Tuning a minibinder against a DUF3793 family protein

The target is a DUF3793 family protein from Spirochaetia, and the sequence here may be one domain of it. Its binding site spans strands, helices and loops, mixing hydrophobic side chains with charged ones.

Target sequence: MLTYYTLRKAVSDELIIRFASPTLAALKVGSLISYRTTDFEALHTTVEQWNIKLNPKGVVVTLLQQKKDLYLMYVHRPNLLEHKLKQKEVQHILCPLGYPICPLADSIEHLMHRLDHEEQFPHEIGLFLGYPASDVQAFIRNKGCDGKCDGCWKVYTDVQQAKKVFAQYKKCTRLYLELHQKGKKLEDLTVQRKHI

The starting design, a helical minibinder of 82 residues: SREKIDERVFELQEELKETGDSMAQALLVWLYRKMFGDDDDDVDDDDLDEFLKILIRKMEKFGFSEEVIEVVKEFRERVFGR

Predicted structure:
């Protein structure tokens, strides 16, 4: 009797709510979630189910990386990401790194390639998360500053604004977790936003 | 042992997830793959300590918040007394 293969333990919706609520709320272009599991099929099935629920609301979930049961998931809003990546300052950062101008799927695929193959951490991933181009550019300029980049080096060009945004994300996450705990479903928490 | 190292990295991963910092999660996963991506079972506590030192150094260089960096520093202190 084959009794175990008919049941797959899905990853809880709490995971995406806890770690991607600012993106679900359309406050943020994208969020990353690291996740450990020995059951890739259950994770893959959960991601498919999330996409069924969330694609109508403008949110996409992508598996960016995996190694030895450690996965990196990317939750994003394609319309917000496309708008971000089309900015002239963003293209100035991305084009020298080999990113295609379009389509969006090719830019995400190139990010996956760089995450897998580059010797240096690809800090332009911050653009895919909605970080200001000025912050990412400042970081890139500091890359490889041997002995001249002391521990007090600041990447953010507007520290006070960054703190306000992070506080907004924390408030959003706390609210969404409370609503979910009271029975609000993932798709009902996810904001539908007009195309920009 | 490799299994012990992996469990420690996954403990840190959970603590970093609680910060809500997507960049910290990306950096952790990326560095883990770079340093422990091979199927080399001959890793020990020195390799883990080196991983943590590199992670802290990269987070400081890249301008992560002190709250996030302190998570890794406190973790390293709990594991190695440093």

All structures and effects on binding are computed, and none has been checked by experiment. Each design adds mutations to the parent, the best design so far. Residues belong to the binder unless identified as the target's.

Q: Glu7 in helix 1 forms a salt bridge with target Arg36, and Val29 in helix 2 rests against target Leu70 and Leu72. True or false: p.Glu7Asp with p.Val29Arg strengthens binding?

A: False; predicted binding gets weaker, so the parent stays. The binder shifts, Asp7 loses the bridge, and Arg29 reaches target Ser34 and the backbone of target Leu32. Shortening the acid and putting a charge beside leucines could each be costly.

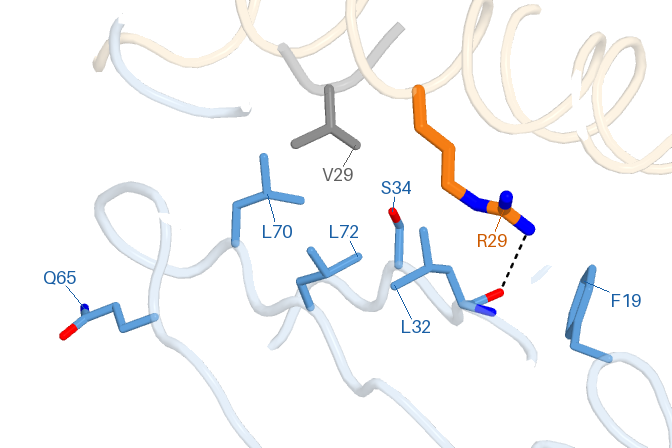
Mutation p.Val29Arg near target Leu32, Ser34, Leu70 and Leu72, with the old side chain gray, the new one orange and target residues blue. Throughout, dashed lines are the polar contacts of just the one model drawn; the text counts only contacts that most of the models share.

Q: Glu18 grazes target Arg18 and Phe19, while Ala26 sits against target Phe121. Does binding get worse or better with p.Glu18Pro and p.Ala26Ser?

A: Far worse, by prediction, and both are dropped. In a shifted pose, Pro18 meets target Lys170, and Ser26 touches target Phe121 and Ile125. Proline may distort helix 1, and a hydroxyl may suit those oily neighbors poorly.

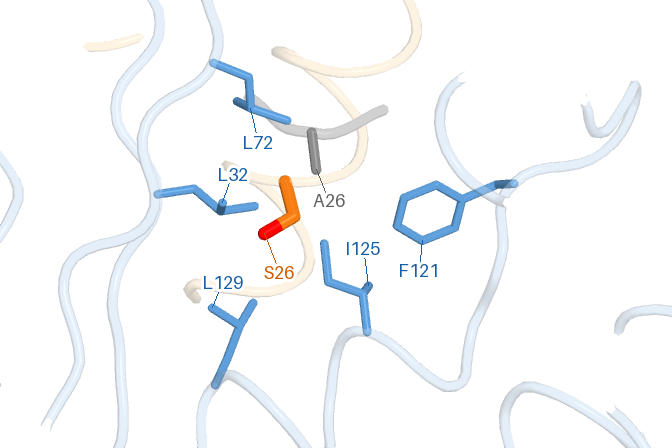
Mutation p.Ala26Ser near target Leu32, Phe121 and Ile125.

Q: Phe62 lies against target His123 and Phe139, and Gly63, in a loop, brushes target Tyr156. Do p.Phe62His and p.Gly63Tyr reduce binding?

A: No, modeled binding holds, and the parent stays. His62 keeps only target His123, while Tyr63 picks up target Ala138 and Phe139. One ring may compensate for the other.

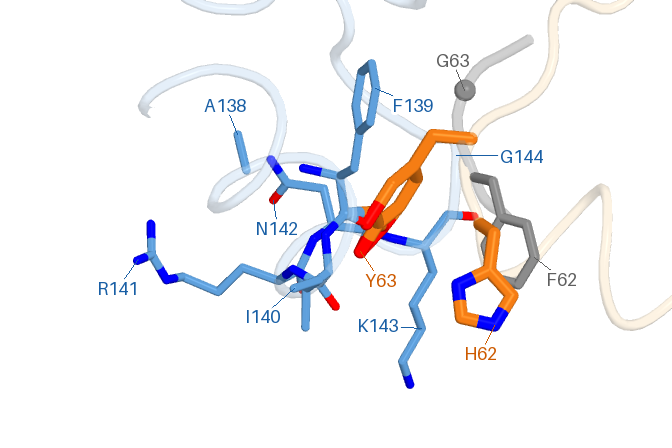
Mutations p.Phe62His and p.Gly63Tyr near target Ala138 and Phe139.

Q: Leu27 contacts target Phe121, Lys61 leans on target Lys143, and Gly63 skims target Tyr156. What happens to binding with p.Leu27Pro, p.Lys61Phe and p.Gly63Tyr?

A: Predicted binding decreases sharply, and none is kept. Pro27 and Phe61 retain the old partners, and Tyr63 meets target Tyr131, Asp135 and Ala162, but Gln13 and Lys17 lose their hydrogen bonds to the backbone of target Ser34. Proline, which lacks the amide hydrogen a helix relies on, is the likeliest cause.

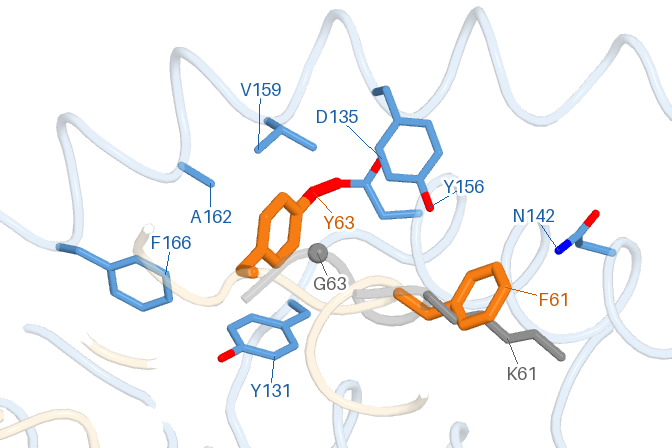
Mutations p.Lys61Phe and p.Gly63Tyr near target Tyr131, Asp135 and Asn142, with the parent overlaid on the new pose.

Q: The backbone of Gly37 hydrogen-bonds to target Lys67, while Glu60 has no lasting target contact. If the parent acquires p.Gly37Asp and p.Glu60Leu, which way does binding move?

A: Probably nowhere; the prediction is flat and the parent stays. Asp37 only grazes target Lys67, and Leu60 finds no partner. The lost hydrogen bond seems dispensable here.

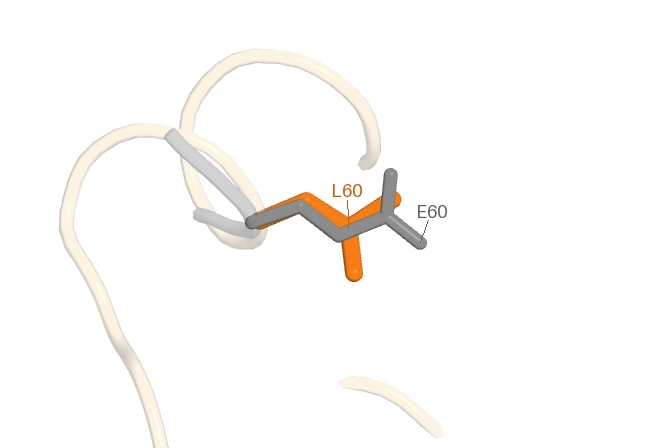
Mutation p.Glu60Leu, with no target residue close enough to draw.

Q: Phe10 lies across target Arg36 and Leu70, and Gly37 has its backbone bond to target Lys67. Would p.Phe10Glu and p.Gly37Gln leave the design binding any differently?

A: Yes, more weakly in the model, so both are discarded. The binder moves, Glu10 has no steady partner, and Gln37 scarcely reaches target Lys67. Since the previous design tolerates replacing Gly37, the missing ring is the stronger suspect.

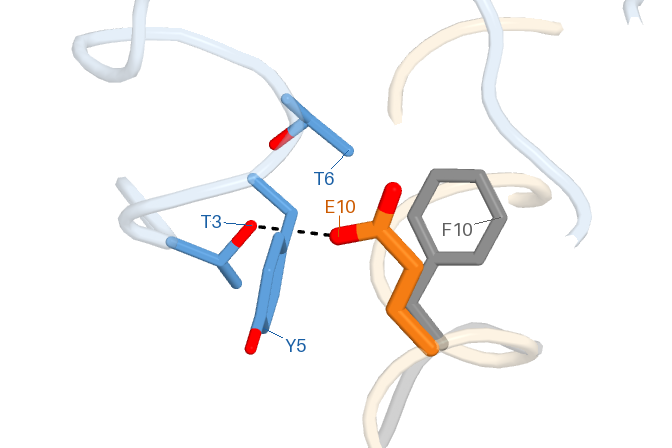
Mutation p.Phe10Glu near target Thr3, Tyr5 and Thr6, with the parent overlaid on the new pose.

Q: Met23 nestles among target Phe121, Ile125, Leu129 and Tyr131, Asp39 pairs with target Lys68, and Lys61 touches target Lys143. True or false: p.Met23Tyr, p.Asp39Gln and p.Lys61Asn strengthen binding?

A: False; predicted binding is essentially unchanged, and the parent stays. Tyr23 reaches further, touching target Phe139 and hydrogen-bonding to the backbone of target His123. Gln39 loses the salt bridge, Asn61 only brushes target Asn142, and Phe10 leaves its partners as the pose shifts. Gains and losses may cancel.

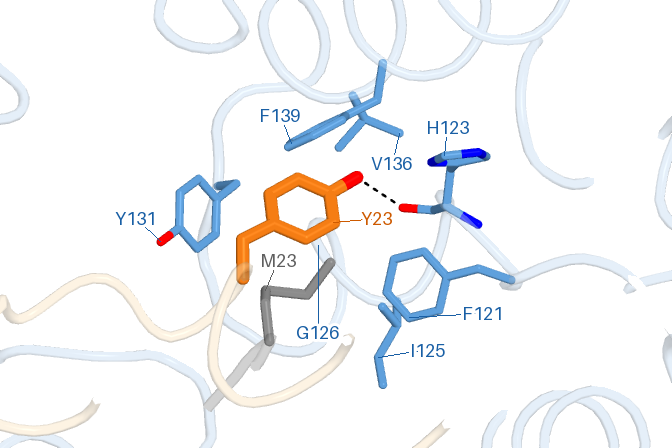
Mutation p.Met23Tyr near target Phe121, His123, Tyr131 and Phe139.

Q: Lys17 touches target Phe19 and bonds to the backbone of target Ser34. Trp30 covers target Leu115, Glu119, Gln120 and Phe121, and Gly63 grazes target Tyr156. Is binding worse or better with p.Lys17Leu, p.Trp30Met and p.Gly63Leu?

A: Worse, the model suggests, and none is kept. Leu17 loses the hydrogen bond, Met30 reaches only target Phe121 and Pro122, and Leu63 meets target Phe139. Losing the broad indole surface plausibly matters, though its effect is not isolated.

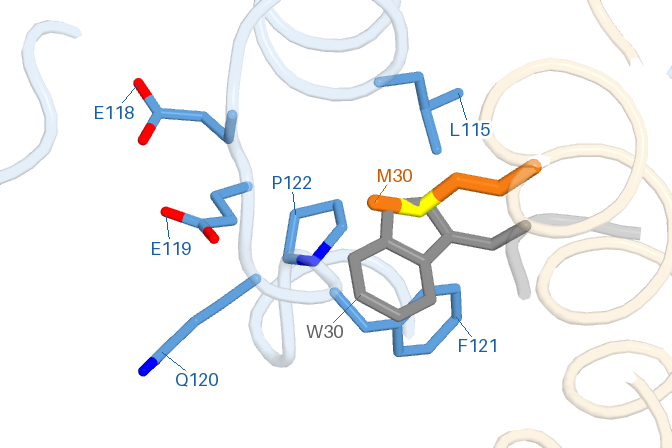
Mutation p.Trp30Met near target Leu115, Glu119, Phe121 and Pro122.

Q: Ser22 bonds to the backbone of target Leu32 and touches target Leu129, while Met23 and Ala26 meet the patch around target Phe121. Do p.Ser22Tyr, p.Met23Leu and p.Ala26Tyr reduce binding?

A: Yes, they reduce predicted binding and are dropped. Tyr22 turns to target Pro22, Lys28, Tyr169 and Thr173. Leu23 contacts target Phe121, Tyr131 and Phe139, and Tyr26 meets target Leu32, Phe121 and Ile125. Large rings replacing small side chains may explain why the binder is displaced.

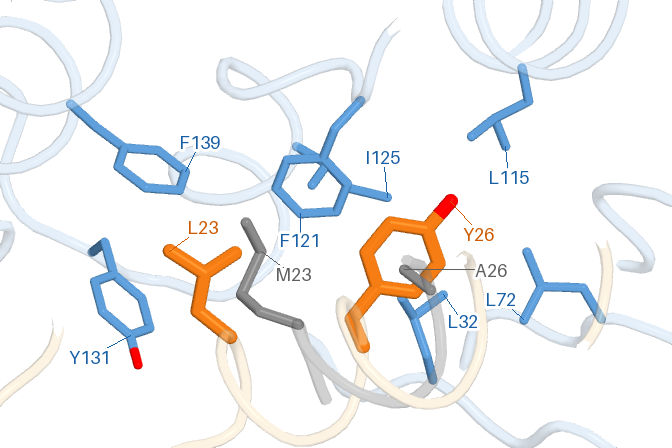
Mutations p.Met23Leu and p.Ala26Tyr near target Leu32, Phe121 and Tyr131.

Q: Lys17 and Ser22 hydrogen-bond to the backbone of target Ser34 and Leu32, respectively. What happens to binding on introducing p.Lys17Ser and p.Ser22Gly?

A: Computed binding stays put, as does the parent. Both bonds go, but Ser17 still touches target Phe19, and Trp30 gains target Pro122. Neither bond appears essential.

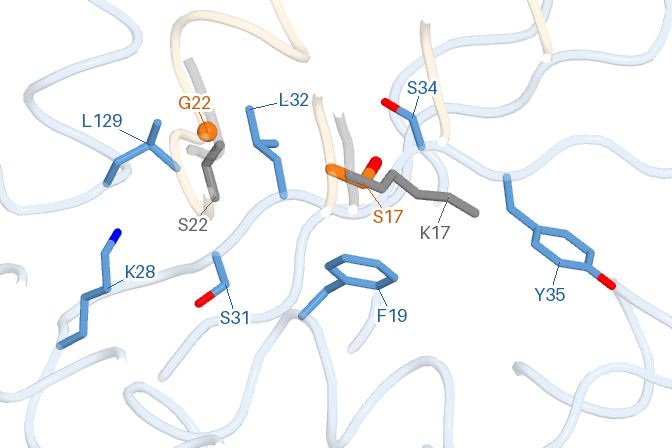
Mutations p.Lys17Ser and p.Ser22Gly near target Phe19, Leu32 and Ser34.

Q: Tyr32 rests on target Leu70, and Asp39 forms a salt bridge with target Lys68. If the parent acquires p.Tyr32Arg and p.Asp39Asn, which way does binding move?

A: Downward, by prediction, so neither is kept. The pose shifts and Asn39 loses contact. Arg32 keeps target Leu70 but sits near target Arg36. Repulsion between the arginines is a reasonable explanation, since an earlier design tolerates losing the Asp39 bridge.

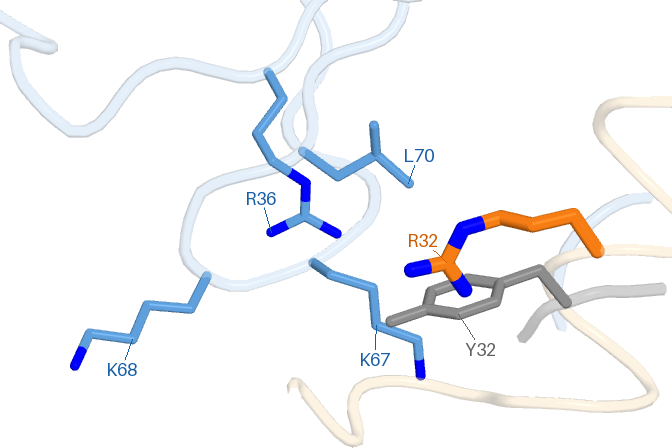
Mutation p.Tyr32Arg near target Arg36, Lys67, Lys68 and Leu70.

Q: Ser22 sits against target Leu32 and Leu129, and Leu27 against target Phe121. Would p.Ser22Asp and p.Leu27Tyr leave the design binding any differently?

A: Yes, far more strongly in the model, and this becomes the parent. Asp22 forms a salt bridge with target Lys28, and its backbone bonds to target Tyr131. Tyr27 keeps target Phe121. The binder shifts, bringing Asp6 to target Arg36 and Phe10 to target Leu15. The new charge pairs may help, but neither mutation can be credited alone.

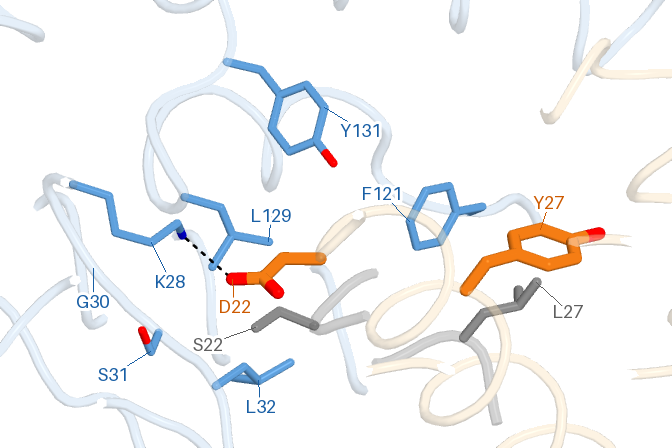
Mutations p.Ser22Asp and p.Leu27Tyr near target Lys28, Phe121 and Tyr131.

Q: Phe10 now contacts target Leu15, Phe19 and Tyr35, Arg33 meets target Lys67 and Leu70, and Asp38 lies against target Lys67 and Lys68. True or false: p.Phe10Tyr, p.Arg33Lys and p.Asp38Asn strengthen binding?

A: False; predicted binding is about the same, and the parent stays. In a shifted pose, Tyr10 lies on target Arg36, Asp69 and Leu70, and Lys33 pairs with target Asp116. Asn38 barely reaches target Lys67 and Asp6 loses its bridge, perhaps offsetting those contacts.

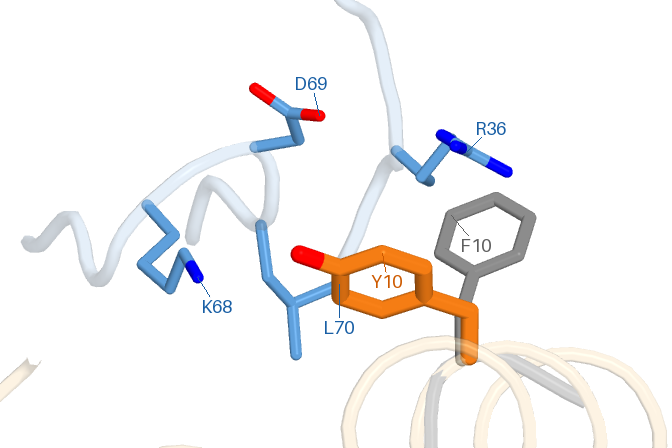
Mutation p.Phe10Tyr near target Arg36, Asp69 and Leu70, with the parent overlaid on the new pose.

Q: Lys61 now skims target Asp146 and Gly147, and Phe64 rests against target Phe139. Does binding get worse or better with p.Lys61Ile and p.Phe64Val?

A: Worse, the prediction says, and both are discarded. The binder moves, Ile61 only brushes target Phe139 and Lys154, and Val64 has no lasting contact. Valine may be too short to replace the ring.

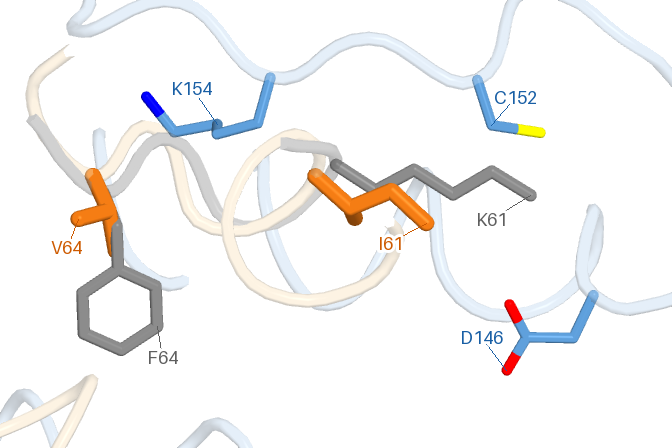
Mutations p.Lys61Ile and p.Phe64Val near target Asp146, Cys152 and Lys154, with the parent overlaid on the new pose.

Q: Gln13 touches target Phe19 and bonds to the backbone of target Ser34, while Arg33 lies along target Lys67 and Leu70. Do p.Gln13Ala and p.Arg33Lys reduce binding?

A: No, they increase predicted binding, giving a new parent. Ala13 sits against target Leu70, and Lys33 gains a hydrogen bond to target Gln65 and a salt bridge with target Asp116. The pose shifts, restoring the bridge from Glu7 to target Arg36. Lys33 also appears in an earlier neutral design, so its value may depend on the accompanying mutations.

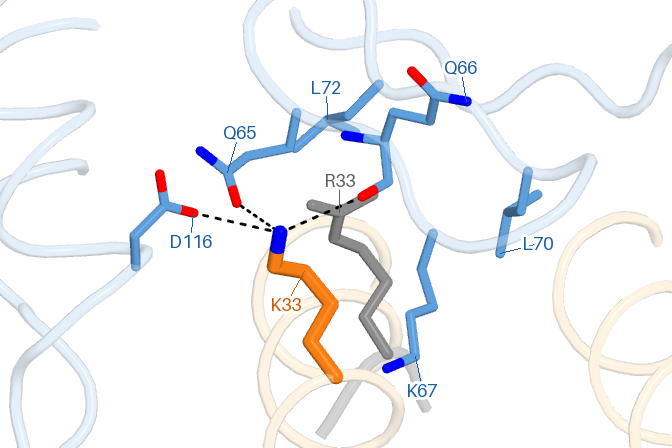
Mutation p.Arg33Lys near target Gln65, Lys67 and Asp116.

Q: Asp6 now leans on target Lys68, and Glu18 grazes target Phe19. What happens to binding with p.Asp6Trp and p.Glu18Tyr?

A: Modeled binding decreases greatly, and neither is kept. Trp6 occupies target Arg36 and Leu70, and Tyr18 bonds to target Arg18. As the binder shifts, Glu7 and Phe10 lose target Arg36, while Arg2 approaches that like charge. The tryptophan may be displacing better partners.

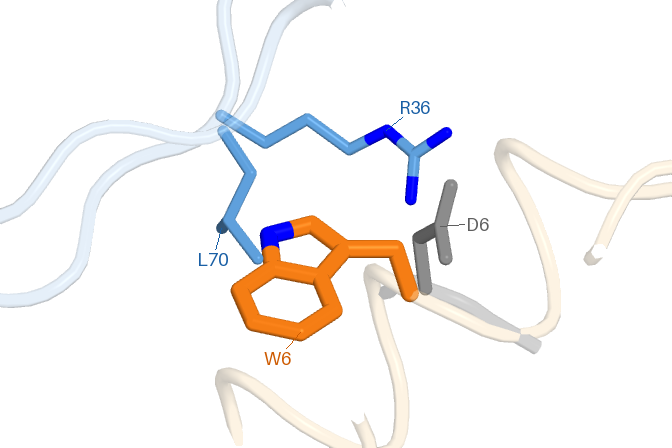
Mutation p.Asp6Trp near target Arg36 and Leu70, with the parent overlaid on the new pose.

Q: Phe10 covers target Arg36, Asp69 and Leu70, Lys17 meets target Phe19 and Ser34, and Tyr27 touches target Phe121. If the parent acquires p.Phe10Tyr, p.Lys17Arg and p.Tyr27Leu, which way does binding move?

A: Upward, by prediction, and all three carry forward. Tyr10 adds a hydrogen bond to the backbone of target Asp69, while Arg17 and Leu27 keep the old contacts. Met23 gains target Phe121, Val29 gains target Leu72, and Gln25 bonds to the backbone of target Leu32. The added hydroxyl and a better seated helix 2 may both contribute, although Tyr10 brings no net gain in its earlier combination.

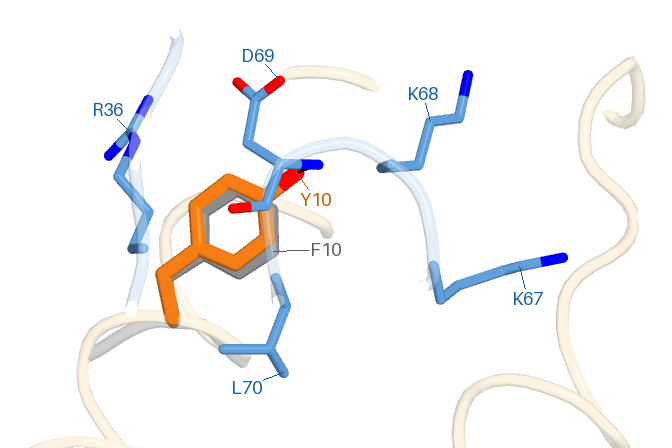
Mutation p.Phe10Tyr near target Arg36, Lys68, Asp69 and Leu70.

Q: Asp22 pairs with target Lys28 and bonds to the backbone of target Leu32, while Lys61 bonds to that of target Lys143. Would p.Asp22Ala and p.Lys61Arg leave the design binding any differently?

A: No, essentially no differently in the model, so the parent stays. Ala22 simply rests on target Leu32, and Arg61 skims the surface around target Lys143. The contacts do not explain why losing these bonds costs so little, and the result cautions against crediting the Asp22 bridge for the earlier gain.

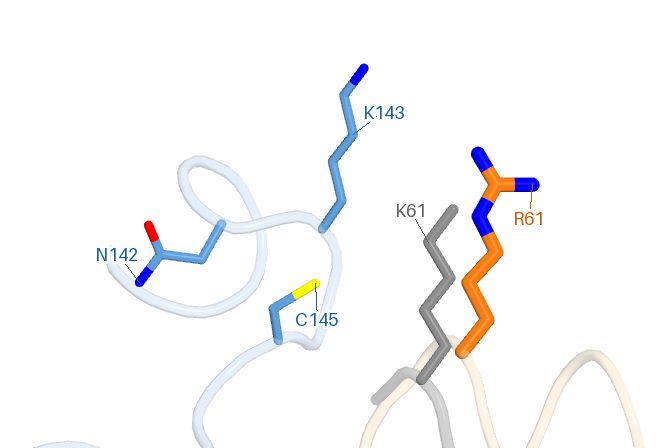
Mutation p.Lys61Arg near target Asn142, Lys143 and Cys145.

The best design overall carries p.Phe10Tyr, p.Gln13Ala, p.Lys17Arg, p.Ser22Asp and p.Arg33Lys, with position 27 back to leucine. It is predicted to bind far better than the starting design, with a confidently modeled interface.

Final sequence: SREKIDERVYELAEELRETGDDMAQALLVWLYKKMFGDDDDDVDDDDLDEFLKILIRKMEKFGFSEEVIEVVKEFRERVFGR

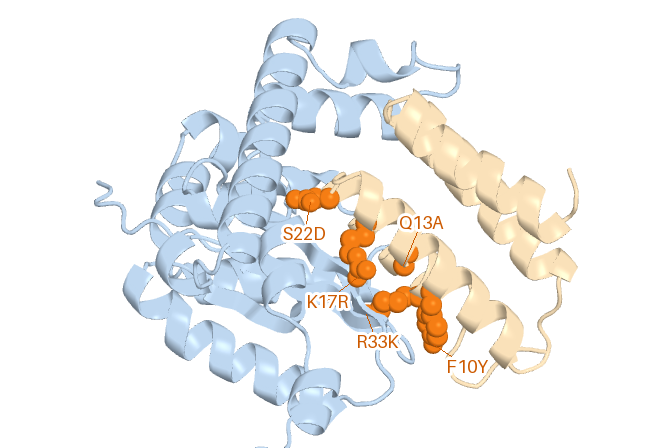
The whole final complex, with the target pale blue, the binder pale orange and side chains that differ from the start as orange spheres.

The predictions favor a hydrophobic face on helix 2. Met23, a small Ala26, Leu27 and a broad Trp30 surround target Phe121, while Val29 and Tyr32 cover target Leu70. Polar contacts border this face, with Gln25 bonding to target Leu32 and Ser34, and Lys33 pairing with target Asp116. Position 22 accepts small or short side chains and need not be charged.

On helix 1, they favor an aromatic ring at position 10 over target Arg36 and Leu70, accompanied in the best design by an acidic Glu7, a small Ala13 and Arg17 against target Phe19. A ring within positions 62 to 64 seems useful against target Phe139, whereas position 61 tolerates several polar residues.

Because the mutations come in groups, the warnings are inferences. The predictions disfavor proline in the contacting helices, extra bulk at position 6 or at 22 and 26 together, a polar side chain at 26, arginine at 29 or 32, and removing the rings at 10, 30 or 64.